W51 is the lone aromatic residue in a mostly helical site on this bacterial TusA family sulfurtransferase. Around it lie the small A50, polar T54, and acidic D47 and E53, while P16, I20 and A23 offer a nonpolar patch nearby.

Target sequence: MDETPKQLDCRGMRCPRPIIELAKAARKEAPGTVLEVLADDLAFESDVQAWCETTRATLLELKPLDGGGWRARIRLAG

The binder is an antibody Fv, starting from: VH: EVQLQESGPGLVKPSQSLSLTCTVTGYSITSVFYWNWLRQLPGNKLEWMGYIDYDGDTYYNPSLKRRISITRDTSKNQFFLQLNSVTTEDTATYYCARGYLRGTLIMDYWGQGTSVTVSS VL: DIQMTQTTSSLSASLGDRVTISCRASQDKIILLNWYQQKPDGTVKLLIYYDDLLASGVPSRFSGSGSGTDYSLTISNLDQDDIATYFCQQGDDLPLTFGGGTKLEIK

In silico complex, binder last:
């Protein structure tokens, strides 16, 4: 299947909106799907870790971006 | 396998302090969550009492301000409730719960609850 | 403070029925409305967050809807395990506040 992750660009959104958009997108996807989220709200670093923990998703990568913000790659739980 | 368990005395005399412990297993209280106390008063009245977050910062319900203190011991992975100057109106089932999202809270794991009676 | 109101305090229904539990907010500024199930033994679990998103492990016969001040939880195909009290909770504004609960009984 397509190995390129589906991307959600949540830059410019404030807490808790990036996590809500992630949760909405995750519902549309099959278990094991990898999503990529871009966000620049200061709370995103901690919030995305919490979301992955509470949903049992795997946070594959959480990387700072050169222009500020974060890129998260997340494998969704079943 | 995150679990929260409340413990403490089930009976407290009026004017004394109520002290409860929440013991957390399966997750560190210094990670990215908010650690809440709640109570259920008679008539199904759930009341949020306050939290201590993963950095140790606290926020309290204004209705309990000046009587409530929430603290933690990170070496034991526990957080604590102290409610001073109790009356019979503080009789309730007390819960601890893990919450997430900064500034807004969704509580994904709750303890089983512990009954506390305030009586002479 | 945002007040949450569940005007129906108890509800009786039959197995297999569809029921709807209502919750109203005192202010039109909620973006995070949650639902919890409290079983008769006192245990509490999250069912729905952000109006309509199912918590992990919750069956799809539970659904949430609403906007503005009016929100609802719908339970389809009622089963014995659904005997519980259901609470709405706003997560937007501190102090966090809950509705008064709706007790569901199966007749």
């Amino acid at each position: 299947m397509d190995e390129t992750p589906k991307q959600l660009d949540c830059r410019g959104m404030r807490c808790p909106r990036p996590i809500i958009e992630l949760a909405k997108a995750a519902r549309k996807e099959a278990p094991g799907t990898v999503l990529e989220v871009l966000a620049d709200d200061l709370a995103f670093e901690s919030d995305v870790q919490a979301w992955c923990e509470t949903t049992r998703a795997t946070l594959l990568e959480l990387k700072p971006l050169d222009g500020g913000g974060w890129r998260a790659r997340i494998r969704l739980a079943g | 396998e995150v679990q929260l368990q409340e413990s403490g005395p089930g009976l407290v005399k009026p004017s004394q302090s109520l002290s409860l412990t929440c013991t957390v297993t399966g997750y560190s209280i210094t990670s990215v969550f908010y650690w809440n106390w709640l109570r259920q008063l008679p008539g199904n009245k759930l009341e949020w009492m306050g939290y201590i977050d993963y950095d140790g910062d606290t926020y309290y319900n204004p209705s309990l301000k000046r009587r409530i203190s929430i603290t933690r011991d990170t070496s034991k992975n526990q957080f604590f409730l102290q409610l001073n100057s109790v009356t019979t109106e503080d009789t309730a089932t007390y819960y601890c719960a893990r919450g997430y999202l900064r500034g807004t809270l969704i509580m994904d794991y709750w303890g089983q609850g512990t009954s506390v009676t305030v009586s002479s | 403070d945002i007040q949450m109101t569940q005007t129906t305090s108890s509800l009786s229904a039959s197995l297999g029925d569809r029921v709807t539990i209502s919750c109203r907010a005192s202010q039109d500024k909620i973006i995070l409305l949650n639902w919890y199930q409290q079983k008769p033994d006192g245990t509490v679990k999250l069912l729905i967050y952000y109006d309509d998103l199912l918590a992990s492990g919750v069956p799809s016969r539970f659904s949430g809807s609403g906007s503005g001040t009016d929100y609802s939880l719908t339970i389809s195909n009622l089963d014995q395990d659904d005997i519980a009290t259901y609470f709405c909770q706003q997560g937007d504004d501190l102090p966090l506040t809950f509705g008064g609960g709706t007790k569901l009984e199966i007749k």

Its residues are labelled HC (heavy chain) or LC (light chain) and numbered sequentially along each chain; unlabelled residues are the target's. Every structure and outcome here is computed by a model, not measured. Each step modifies the incumbent, the best design so far.

## Step 1: Three nonpolar swaps

What does HC L101A + LC L32I + LC L53F do? The modelled interface deteriorates. LC F53 extends the leucine's contact with R27 to A23 and K24, and LC I32 newly reaches P16 and I20. But HC A101, in CDR-H3, gives up packing against I19 and D47, and the salt bridge from HC R98 to E53 disappears. Those losses may outweigh the gains.

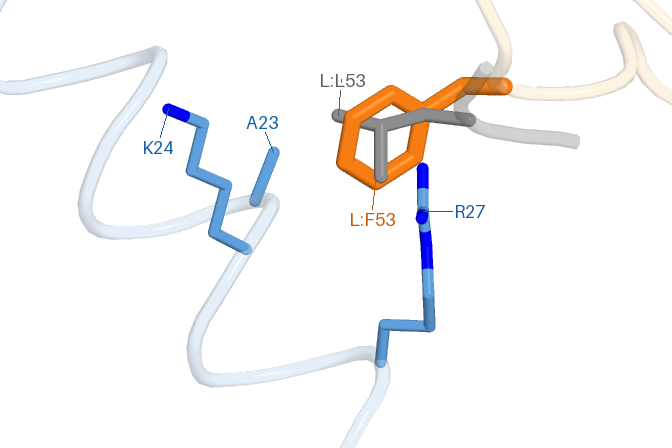
LC L53F beside A23, K24 and R27, with the old side chain gray, the new one orange and target residues blue. In every panel, a dashed line is a polar contact in that particular model; a bond that most other predictions lack is treated as absent in the text.

## Step 2: The CDR-H3 arginine

How does HC R102S + LC I30D + LC A55M fare? It scores below the starting design. The arginine lay against A43 and made a backbone hydrogen bond with D47; the serine only grazes P16 and I19. Neighboring HC L101 loses its packing too, suggesting a shifted loop. LC M55 gains T54, while LC position 30 has no steady contact either way.

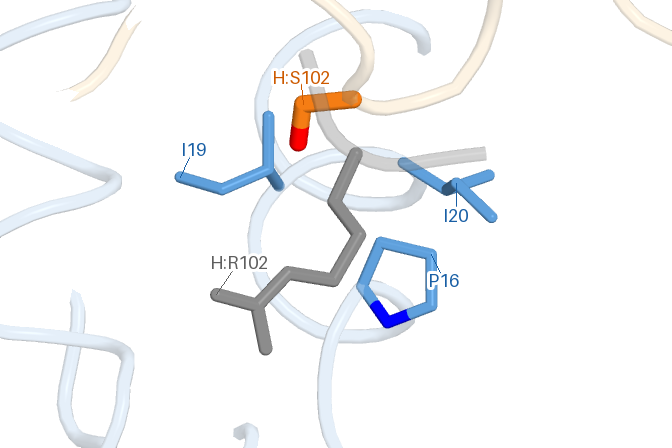
HC R102S with P16, I19 and I20.

## Step 3: Neighbors in CDR-H3

What about HC L101G + HC R102S + LC I30D? This is predicted to boost binding, and becomes the incumbent. Glycine sheds the leucine's packing, but HC S102 keeps the backbone hydrogen bond with D47 and adds another. LC L32 now meets P16 and I20, and LC Y49 hydrogen-bonds to W51. The same serine missed D47 in step 2, so glycine may give the loop the freedom to place it.

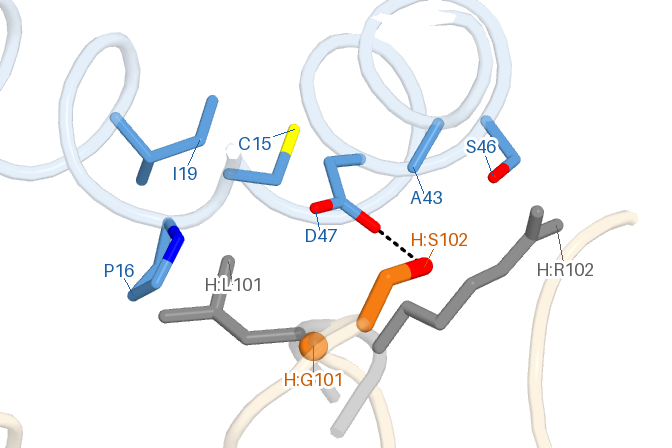
HC R102S and HC L101G with C15, P16, I19, A43, S46 and D47.

## Step 4: Two tyrosines and a leucine

Where does HC Y27D + HC Y100L + LC L53G lead? Predicted affinity is far lower, and the model cannot place the binder reliably. Previously, HC Y27 rested on E53, HC Y100 on A50 and T54, and LC L53 on I20 and A23. All three shrink, and the aspartate could repel E53.

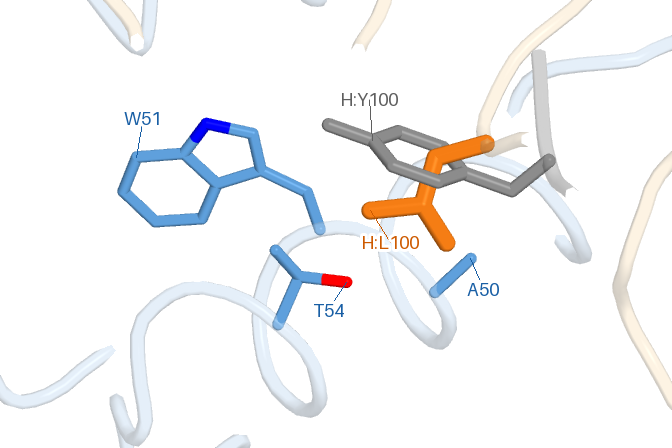
HC Y100L with A50, W51 and T54.

## Step 5: Around CDR-L2

And LC Y49D + LC L53G? The pair is much less likely to bind, by the model, which finds no dependable pose. Aspartate is probably too short to replace the framework tyrosine's hydrogen bond to W51, and glycine has no side chain to cover I20 and A23.

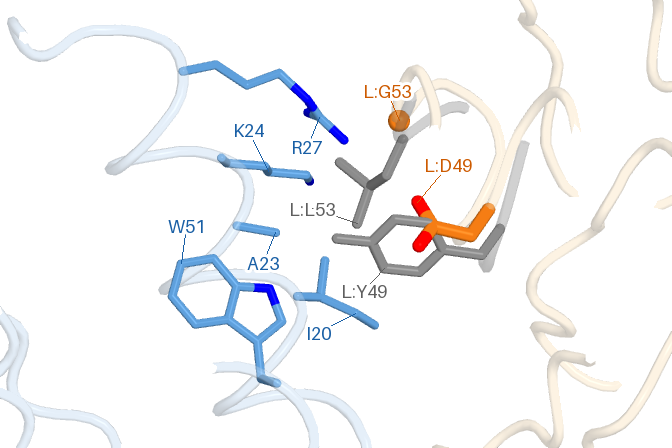
LC L53G and LC Y49D with I20, A23, K24, R27 and W51.

## Step 6: CDR-H1 and the framework

What comes of HC Y27N + HC F33M + LC Y49L? The modelled interface deteriorates sharply, leaving the pose uncertain. The two HC rings had both pressed on E53, with HC F33 also covering A50. Their replacements lack that flat surface, and leucine cannot hydrogen-bond to W51.

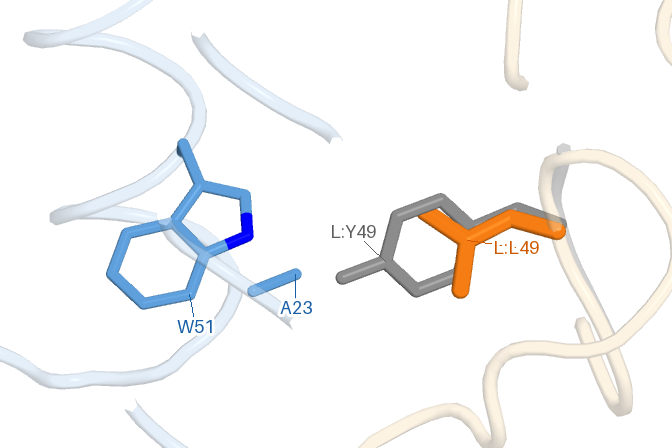
LC Y49L with A23 and W51.

## Step 7: Three tyrosines

How does the model treat HC Y27N + HC Y100H + LC Y50D? It scores far below the incumbent, with no trustworthy placement. LC Y50 had spread across P16, I19 and I20, a greasy surface likely to suit a carboxylate poorly. The rings against E53 and against A50 and T54 change too, so the blame cannot be divided.

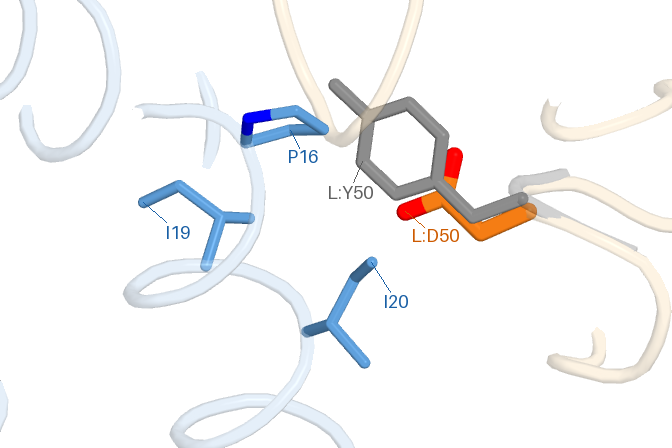
LC Y50D with P16, I19 and I20.

## Step 8: Valine, arginine and leucine

What follows from HC V32N + HC R98I + LC L32P? Predicted binding falls steeply, and no convincing complex emerges. HC V32 had nestled against S46, Q49 and A50, and LC L32 against P16 and I20. Asparagine adds polarity, proline may distort CDR-L1, and isoleucine cannot reproduce the salt bridge with E53.

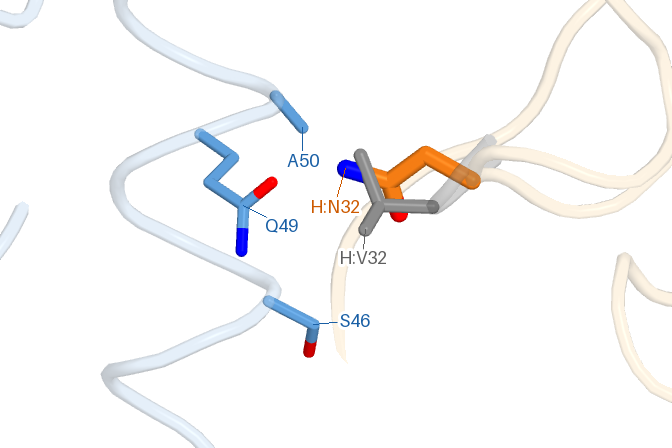
HC V32N with S46, Q49 and A50.

## Step 9: CDR-H2 and both third loops

What is the effect of HC Y54F + HC T104S + LC L96F? The modelled interface improves, and all three carry forward. Without its hydroxyl, the CDR-H2 ring settles against S46, which it had only brushed. HC position 104 still skims P16, and LC position 96 makes no lasting target contact. The closer ring may help, though no substitution is tested alone.

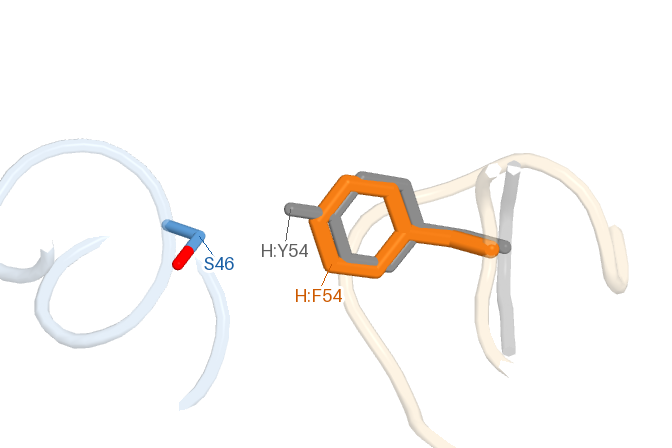
HC Y54F beside S46.

## Step 10: Positions near E53 and P16

How about HC Y27R + HC S104L? Predicted affinity is much lower. The arginine keeps the tyrosine's packing on E53 and adds a salt bridge, while the leucine loses the serine's faint touch on P16. These contacts do not explain so large a drop.

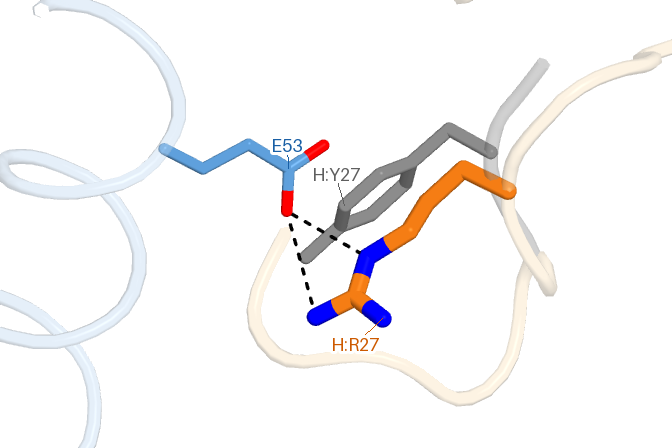
HC Y27R beside E53.

## Step 11: Along A50 and T54

What happens with HC F33Y + HC Y100M + HC D108G? The set is predicted to diminish binding greatly, and the pose is unresolved. Glycine cannot keep the aspartate's hydrogen bond to T54, methionine replaces the ring over A50 and T54, and the added hydroxyl might crowd the spot by A50 and E53.

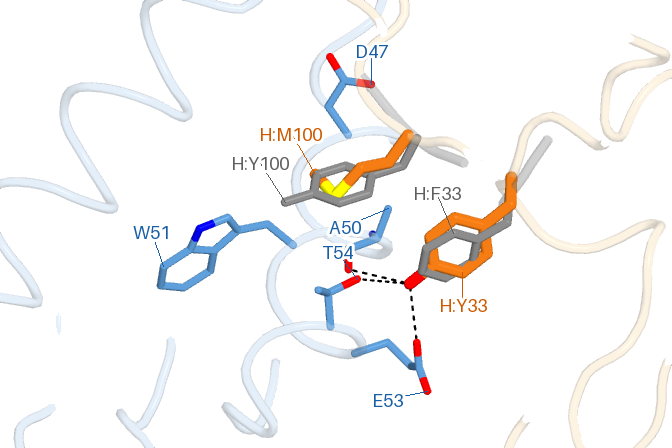
HC F33Y and HC Y100M with D47, A50, W51, E53 and T54.

## Step 12: A glycine in, a glycine out

Where does HC F33G + HC G101D + LC S56T land? It scores far below the incumbent and has no reliable pose. The ring covering A50 and E53 is gone, and an acid sits where glycine had skirted the acidic D47. Either could be costly; LC S56 had only glancing contact with T54.

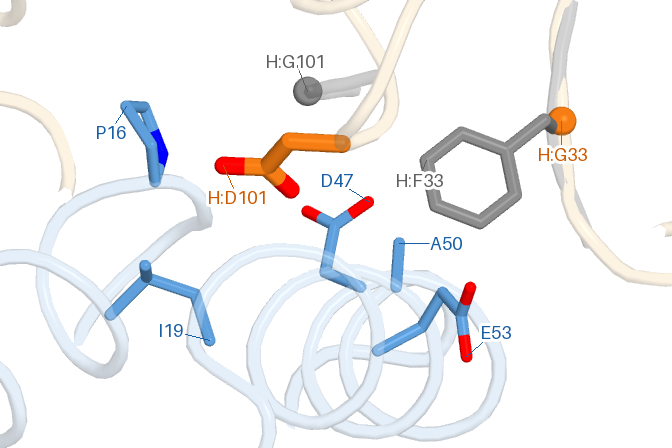
HC F33G and HC G101D with P16, I19, D47, A50 and E53.

## Step 13: Two positions near T54

What does HC Y100F + LC A55M bring? It is more likely to bind, by the model, and takes over as incumbent. HC F100 retains A50 and T54 and adds W51. Methionine reaches T54 where alanine did not, and HC D108 now packs there too. Snugger cover plausibly helps, although LC A55M also appeared in the lower-scoring step 2.

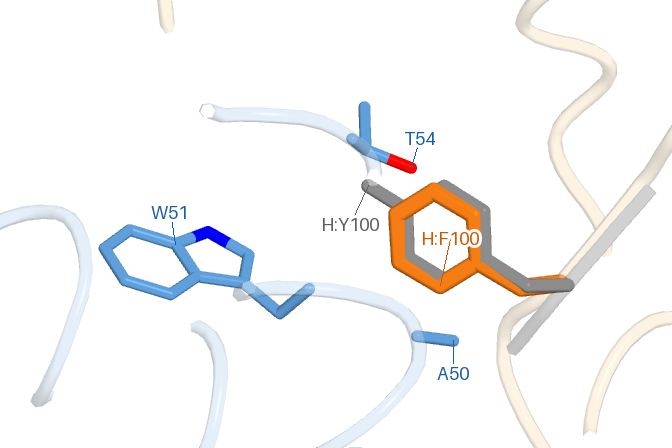
HC Y100F with A50, W51 and T54.

## Step 14: Around W51 and P16

And HC F100P + LC L32N + LC Y49K? The modelled interface deteriorates badly, with no credible placement. Both aromatic partners of W51 are removed, and proline may bend CDR-H3. Asparagine is also a less natural match than leucine for P16 and I20.

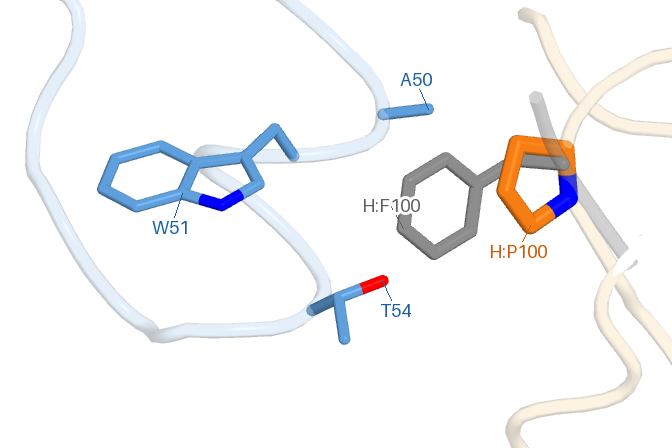
HC F100P with A50, W51 and T54.

## Step 15: Serine and aspartate

How does HC S31R + LC D92G compare? Predicted affinity is lower. Neither original residue had a steady contact, nor does the glycine. HC R31 forms a salt bridge with E53, but HC R98 loses its own, and HC F100 slips off A50 and W51. The arginines may be competing for one carboxylate.

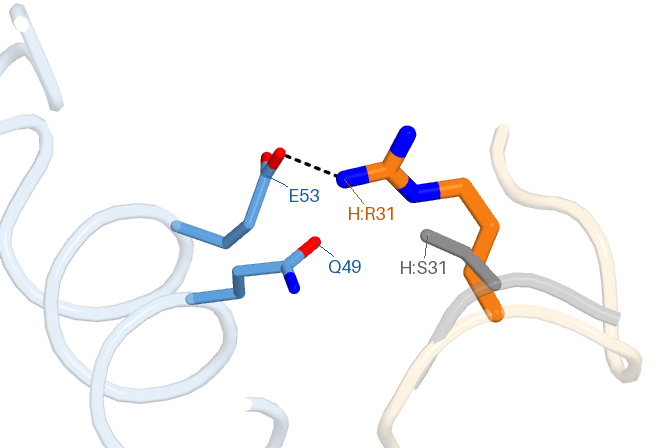
HC S31R with Q49 and E53.

## Step 16: Partners of E53 and R27

What results from HC Y27H + HC R98K + LC D52N? It scores far below the incumbent. Histidine still packs on E53 and adds a hydrogen bond, and LC position 52 keeps its backbone hydrogen bond with R27. The shorter lysine, however, trades the E53 salt bridge for a hydrogen bond to T54, which may account for part of the fall.

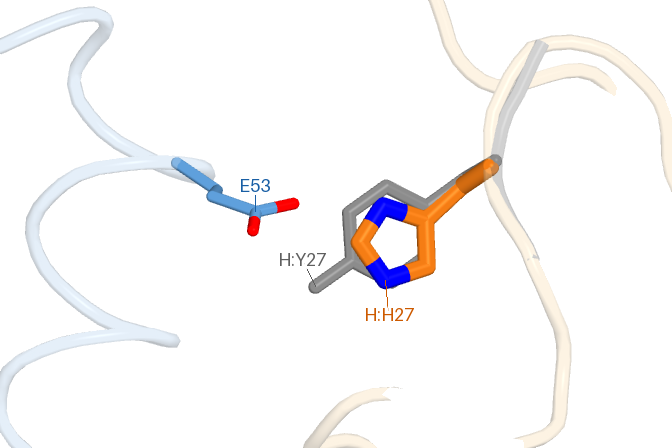
HC Y27H beside E53.

## What this target wants

The best design comes from step 13, carrying the substitutions of steps 3 and 9 too. It scores far above the start, with a confidently modelled interface.

Final sequence: VH: EVQLQESGPGLVKPSQSLSLTCTVTGYSITSVFYWNWLRQLPGNKLEWMGYIDFDGDTYYNPSLKRRISITRDTSKNQFFLQLNSVTTEDTATYYCARGFGSGSLIMDYWGQGTSVTVSS VL: DIQMTQTTSSLSASLGDRVTISCRASQDKDILLNWYQQKPDGTVKLLIYYDDLLMSGVPSRFSGSGSGTDYSLTISNLDQDDIATYFCQQGDDLPFTFGGGTKLEIK

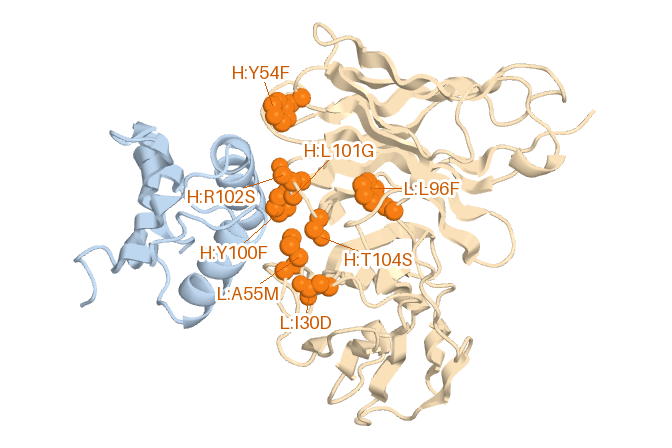
The final complex, with the target pale blue, the binder pale orange and side chains that differ from the start as orange spheres.

The predictions favor aromatic and nonpolar cover along the helix bearing W51: HC F100 over A50, W51 and T54, HC F33 and HC Y27 against E53, HC V32 and HC F54 by S46, and LC M55 on T54. The patch of P16, I20 and A23 suits similar chemistry, supplied by LC L32, LC Y50 and LC L53.

The favored polar partners are specific: HC R98 for E53, LC Y49 for W51, HC D108 for T54, and a small HC S102, preceded by glycine, for D47. At the edge, HC E1 pairs with R56 and LC D52 with R27.

Substitutions always came in groups, so individual effects remain inferences. Still, the predictions argue against stripping out the contacting rings, putting acids or glycine on the nonpolar patch, disturbing the HC R98 salt bridge, or crowding E53 with extra arginines.